Interviewer: The target is a RelE/ParE family toxin from a Bacteroidota type II toxin-antitoxin system: MSYTLNVQPEAEEDAALIFDELEEMTPGLGQRFLDALDDLYGYIEQFPFGFQKRYKDYRHGYLRRFPYRVVYLVEGDAIYVYQVRHTRRIEDPEFGP

The starting binder is a nanobody: AVQLQASGGGFVQPGGSLRLSCAASGFTSDYYRTGWFRQAPGKEREFVSAIGRRNGGLYYADSVKGRFTISRDNSKNTVYLQMNSLRAEDTATYYCAASLLGGSRPESDYHYWGQGTQVTVSS

The two are predicted to dock like this:
Amino acid sequence: MSYTLNVQPEAEEDAALIFDELEEMTPGLGQRFLDALDDLYGYIEQFPFGFQKRYKDYRHGYLRRFPYRVVYLVEGDAIYVYQVRHTRRIEDPEFGP
Amino acid sequence: AVQLQASGGGFVQPGGSLRLSCAASGFTSDYYRTGWFRQAPGKEREFVSAIGRRNGGLYYADSVKGRFTISRDNSKNTVYLQMNSLRAEDTATYYCAASLLGGSRPESDYHYWGQGTQVTVSS
Repeated sequence: MSYTLNVQPEAEEDAALIFDELEEMTPGLGQRFLDALDDLYGYIEQFPFGFQKRYKDYRHGYLRRFPYRVVYLVEGDAIYVYQVRHTRRIEDPEFGP
Repeated sequence: AVQLQASGGGFVQPGGSLRLSCAASGFTSDYYRTGWFRQAPGKEREFVSAIGRRNGGLYYADSVKGRFTISRDNSKNTVYLQMNSLRAEDTATYYCAASLLGGSRPESDYHYWGQGTQVTVSS
């Protein structure tokens, strides 16, 4: 089954803020973050159920080598990425721990 | 801050050519997916073409495939749309847009948008 991954505006904005922060710390680090995020999106697109549900129907995919996770939902053949957030962030009331 | 500036529009006869430019500032264009869209009066904005990060995949709407070519020049931080064999139906305001990654579909999930440039194809 072919899945279509859709990045919601808030998740894109999350990624942009993380990218800027990482580039400010070390030039080139933000680029490596984007590469890792791209790889994770590709994995999720190919294996949308590979990460377990964490809260309601939301699943959390974890980036390699970066302390961030992607919050997404699978509905039919569509995947919706709602958030990119720090793995140690406190519980989010909308998307869960 | 990510900023995009589209340019290169103008008046041309059917069969003619134009080259649009999308110059980026505040980011390195190679890190972003860049897309071209157009909107004719009274119509919805439609996808034209896109180029992925690091000159990744090239994408074209069926209506322009074979006539338009998208490319990136990293030395100028600019994405180009070469439009050949222009037709009256190509008349529209053309916009360029970018996203850090976007999703699976090249026509959606663009976060940053430039000002439009007018392309008019008529006798």

How does it sit?

Designer: Every structure and outcome here is a computed prediction, with no laboratory measurement behind it. Numbering runs sequentially along each chain.

CDR3 supplies most contacts. Its L100 and L101 lie against the target's helices, while S104, R105 and D109 follow a strand, target T4 to V7. In CDR2, R53 and R54 form salt bridges with target D35.

Interviewer: Which way does predicted affinity move with Y31T+S99K?

Designer: Y31, in CDR1, rests on target F19 and Q31, while S99, in CDR3, grazes target E12. Predicted affinity moves upward, making this mutant the parent sequence. T31 keeps the F19 contact and a hydrogen bond to Q31. Binder R33 gains a salt bridge to target D38, and S104 leaves the strand. The smaller threonine may let the loops resettle, but neither substitution is tested alone.

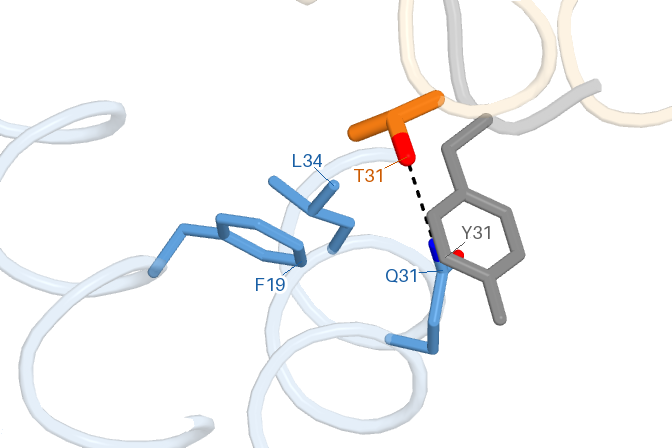
Y31T beside target F19, Q31 and L34, with the old side chain gray, the new one orange and target residues blue. Throughout, dashed lines are the polar contacts of just the one model drawn; the text counts only contacts that most of the models share.

Interviewer: Does L100N+R105S help or harm modelled binding?

Designer: L100 nestles against target A15, A16 and L34, and R105 touches target T4 and hydrogen-bonds to N6. The pair harms modelled binding badly. No reliable pose emerges, perhaps because polar asparagine suits that hydrophobic patch poorly.

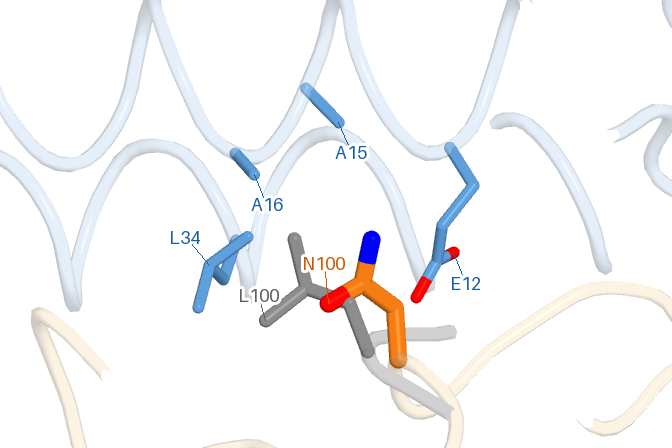
L100N laid onto the earlier pose, near target E12, A15, A16 and L34.

Interviewer: Is G103L+S104L predicted to improve on the parent sequence?

Designer: G103 skims target L5 and E45, and S104 hydrogen-bonds to that glutamate. No, it is a large predicted step backward, with no dependable placement. Two leucines may crowd the loop while removing serine's bonding hydroxyl.

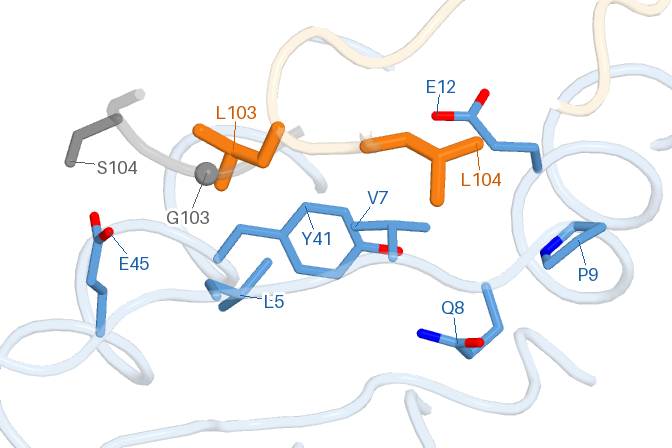
G103L+S104L near target L5, Y41 and E45.

Interviewer: How would binding shift with R54L+R105K?

Designer: R54 pairs with target D35, and R105 meets target T4 and N6. Binding is expected to weaken sharply. The new contacts are uncertain, but leucine cannot form a salt bridge, and lysine may not reproduce arginine's hydrogen bonding.

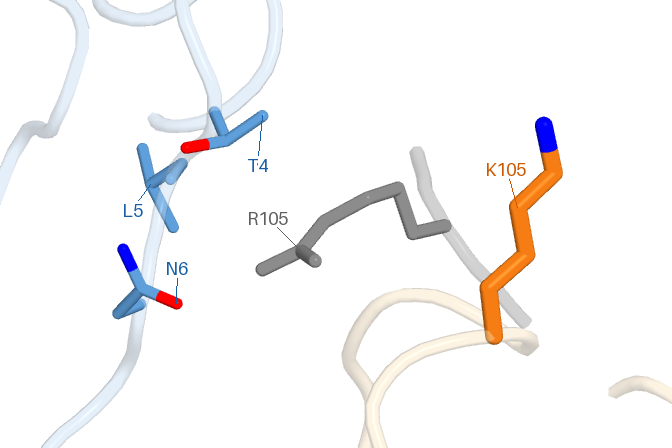
R105K laid onto the earlier pose, near target T4, L5 and N6.

Interviewer: Where does affinity go with Y32A+H111I?

Designer: Y32 brushes target E12 and A16. H111, in CDR3, hydrogen-bonds to the target's V7 backbone and lies against Q8, P9 and E12. Computed affinity goes far downward, leaving the pose unresolved. Isoleucine's side chain cannot make that bond, which may contribute.

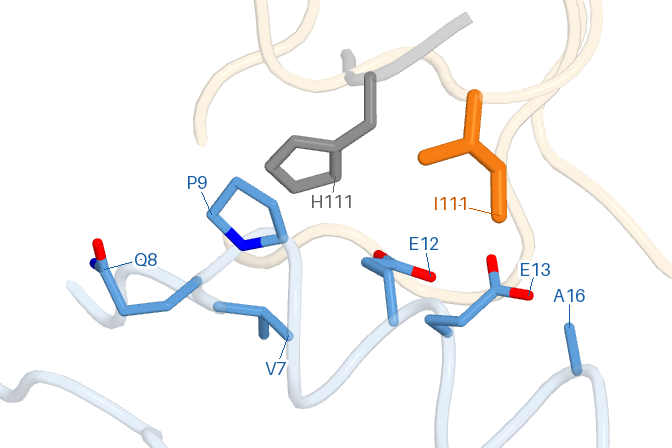
H111I near target V7, Q8, P9 and E12.

Interviewer: Tell me plainly whether L101I+G103D helps or harms.

Designer: L101 sits against target L34, L37, D38 and Y41, with G103 close to target L5 and E45. It harms predicted binding severely, and no clear pose remains. Aspartate could repel E45 or restrict the loop, so isoleucine need not be responsible.

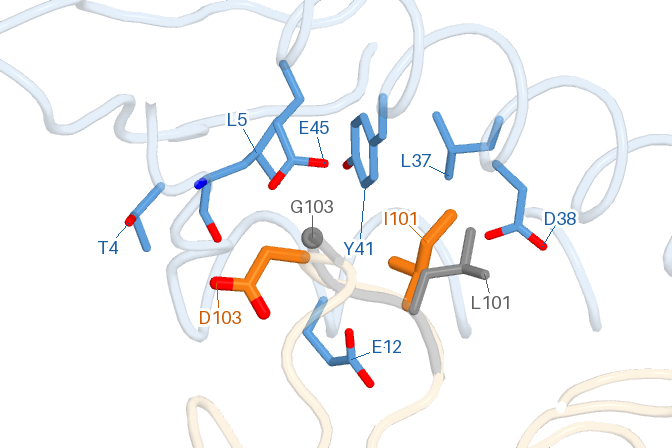
L101I+G103D near target L37, D38, Y41 and E45.

Interviewer: Would K99E+L100R be an improvement?

Designer: K99 grazes target E12, while L100 bonds to E12 through its backbone and covers the hydrophobic patch. No, the prediction is far worse, without a trustworthy structure. Plausibly, glutamate repels E12 and arginine's charge is costly to bury.

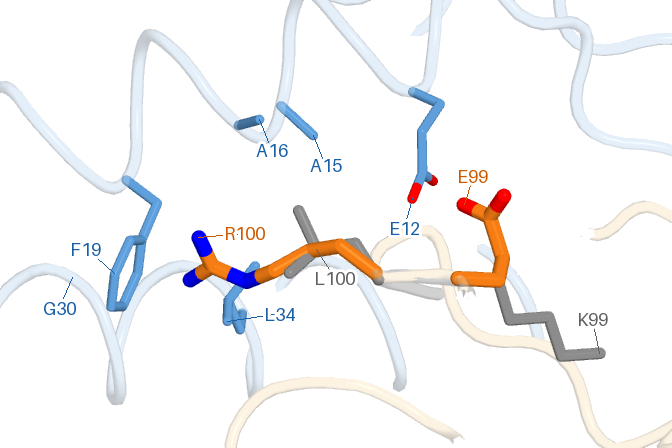
K99E+L100R laid onto the earlier pose, near target E12, A15, A16 and L34.

Interviewer: What happens to binding with T31Y+D109T?

Designer: T31 contacts target F19 and Q31. D109 lies along target N6 and V7, bonding to the V7 backbone. Modelled binding weakens greatly, and the placement is uncertain. Since the starting design accommodates Y31, I suspect that threonine at 109 fits the strand poorly.

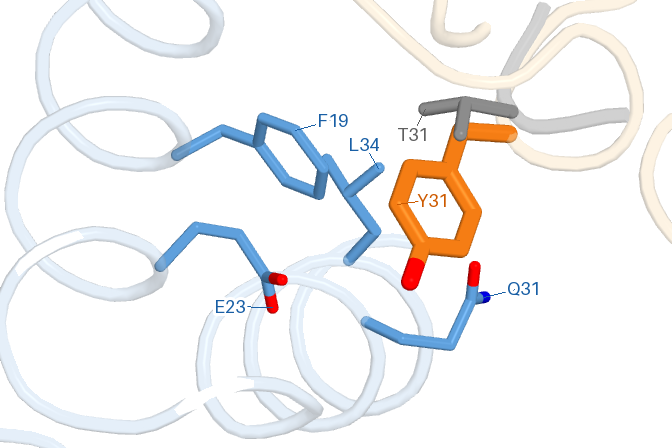
T31Y near target F19, E23, Q31 and L34.

Interviewer: In which direction does L101Y+R105H take affinity?

Designer: L101 rests on the helix around target L37 and Y41, and R105 reaches target T4 and N6. The prediction goes steeply downward, with no settled pose. Tyrosine may be too bulky, or histidine too short.

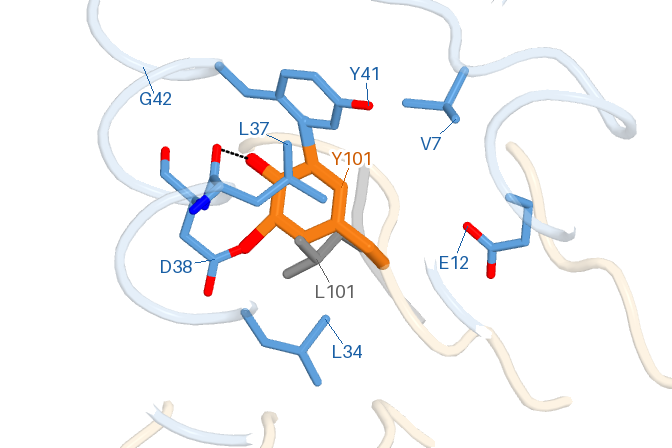
L101Y near target L34, L37, D38 and Y41.

Interviewer: Is R53Y+L100Y a help or a harm?

Designer: R53 engages target Q31, L34 and D35, and L100 shares that L34 contact. It does great harm to predicted binding. Without a credible pose, I can only infer a lost salt bridge and an oversized ring against the target's alanines.

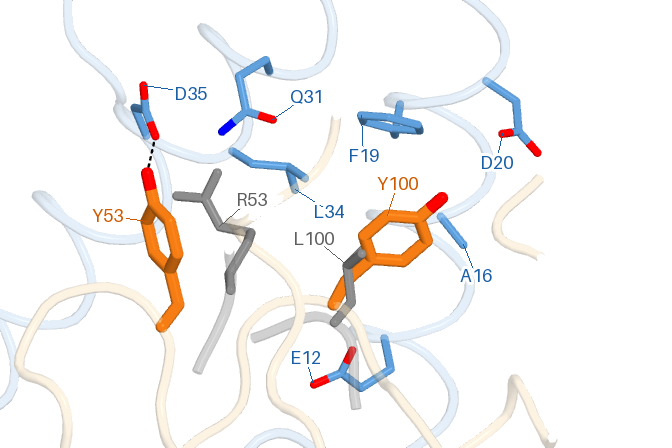
R53Y+L100Y near target A16, Q31, L34 and D35.

Interviewer: Is R53G+G103L expected to beat the parent sequence?

Designer: R53 pairs with target D35, and G103 lightly meets target L5 and E45. No, it is predicted to fall far behind, with its contacts unresolved. Glycine removes the charge at 53, and leucine may not fit at 103.

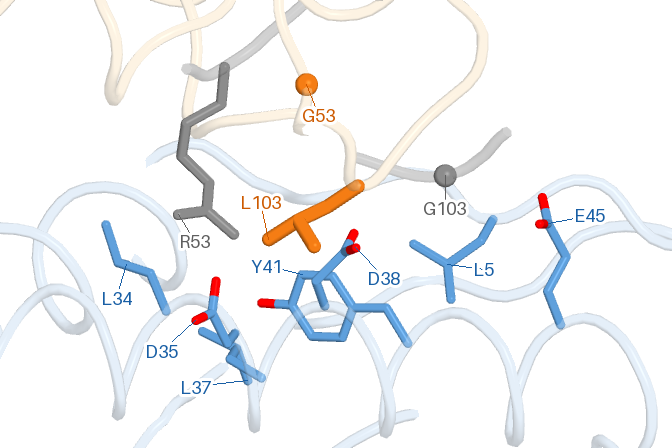
R53G+G103L laid onto the earlier pose, near target L5, L34, D35 and E45.

Interviewer: How would binding respond to Y32N+H111F?

Designer: Y32 is at the interface's edge, while H111 bonds to the target's V7 backbone. Computed binding weakens drastically, with no convincing arrangement. Phenylalanine keeps a ring but lacks histidine's bonding nitrogens, though losing Y32 could also explain both mutants at these positions.

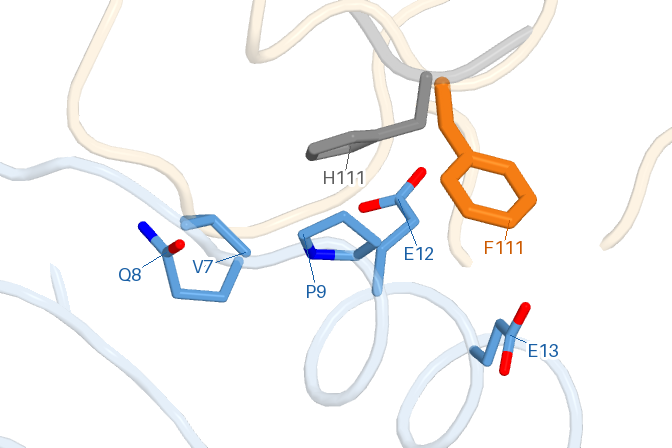
H111F laid onto the earlier pose, near target V7, Q8, P9 and E12.

Interviewer: Does affinity rise or fall with R33F+L100R?

Designer: R33, in CDR1, pairs with target D38, and L100 covers target A15, A16 and L34. Predicted affinity falls a long way. The pose is unclear, but the likely costs are a missing salt bridge and a charge on a nonpolar surface.

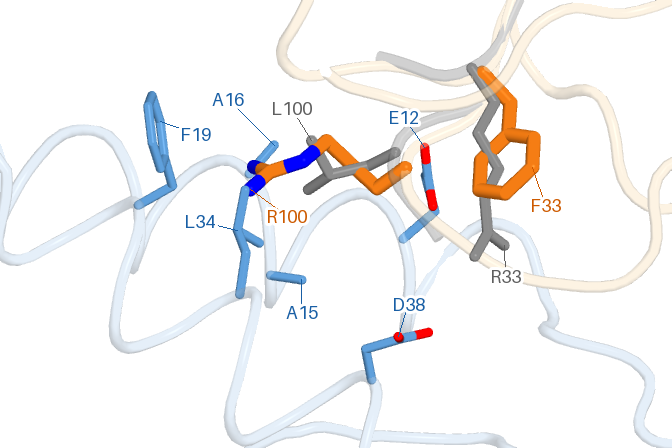
R33F+L100R laid onto the earlier pose, near target A15, A16, L34 and D38.

Interviewer: Does S108I+D109N help or harm?

Designer: S108, in CDR3, has no steady target contact, and D109 bonds to the target's V7 backbone. The pair helps predicted binding, and this mutant becomes the parent sequence. N109 bonds to the backbones of both target L5 and V7, I108 just brushes target T4 and L5, and R105 moves its hydrogen bond from target N6 to T4. Asparagine's amide both donates and accepts hydrogen bonds, which probably suits a strand edge, although I108 may contribute.

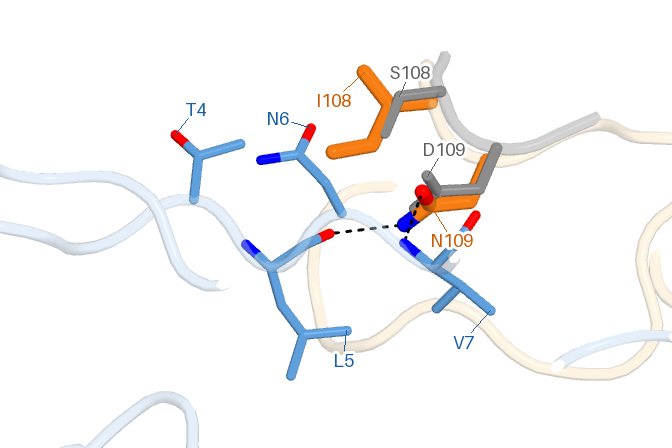
S108I+D109N near target T4, L5, N6 and V7.

Interviewer: Does R33Y+L100K improve on that parent sequence?

Designer: R33 still pairs with target D38, and L100 still occupies the hydrophobic patch. No, it is a major predicted setback, lacking a reliable pose. Lysine presumably brings the same burial problem as arginine, and tyrosine cannot keep the salt bridge.

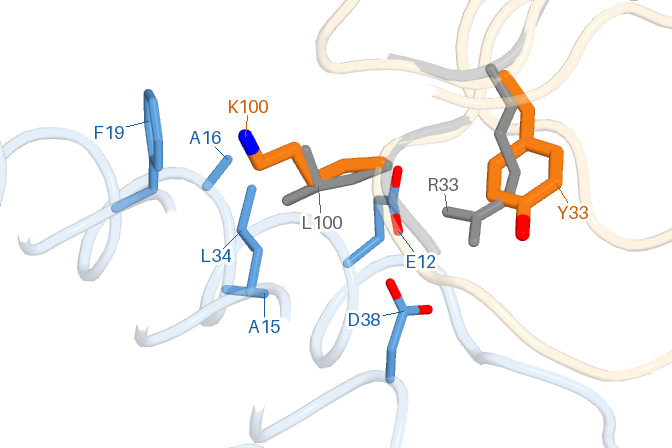
R33Y+L100K laid onto the earlier pose, near target A15, A16, L34 and D38.

Interviewer: How would binding change with K99S+L101V?

Designer: K99 hardly reaches target E12, and L101 now contacts target L37, D38 and Y41. Binding is predicted to strengthen, so both substitutions are kept. V101 holds those contacts and adds target L34. Binder R53 gains a bond to the L34 backbone and L100 settles against E12, while R33 loses its salt bridge. The shorter valine may allow closer seating, though its effect cannot be separated from serine's.

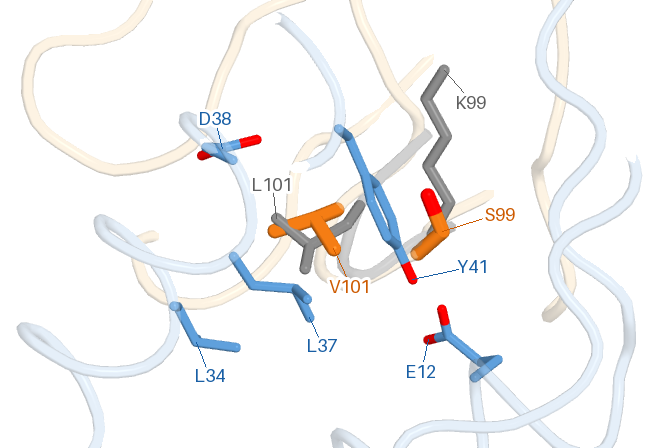
K99S+L101V near target E12, L34, L37, D38 and Y41.

Interviewer: Which design ranks highest overall?

Designer: The one carrying Y31T+L101V+S108I+D109N, with position 99 back to serine. It is predicted to bind far better than the start, through a confidently modelled interface: AVQLQASGGGFVQPGGSLRLSCAASGFTSDTYRTGWFRQAPGKEREFVSAIGRRNGGLYYADSVKGRFTISRDNSKNTVYLQMNSLRAEDTATYYCAASLVGGSRPEINYHYWGQGTQVTVSS

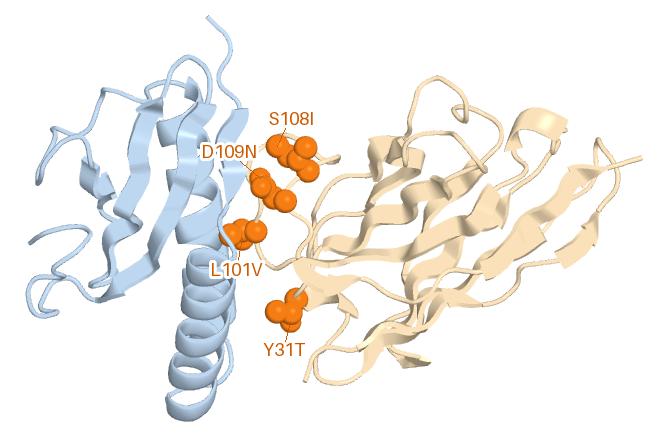
The final complex, with the target pale blue, the binder pale orange and side chains that differ from the start as orange spheres.

Interviewer: What does this target want from a binder?

Designer: Against the target's helices, the predictions favor compact hydrophobic side chains: leucine at binder position 100 and valine at 101. Beside them, R53 and R54 meet the acidic patch of target D35 and D38, and T31 contacts target F19 and Q31. Along the target's strand, they favor hydrogen-bonding side chains at R105, N109 and H111, with S104 holding target E45.

They disfavor mutants that put polar, charged or aromatic residues at 100, enlarge G103, replace the interface arginines, or change Y32 and H111 together. Because the substitutions come in pairs, each single-position preference remains an inference.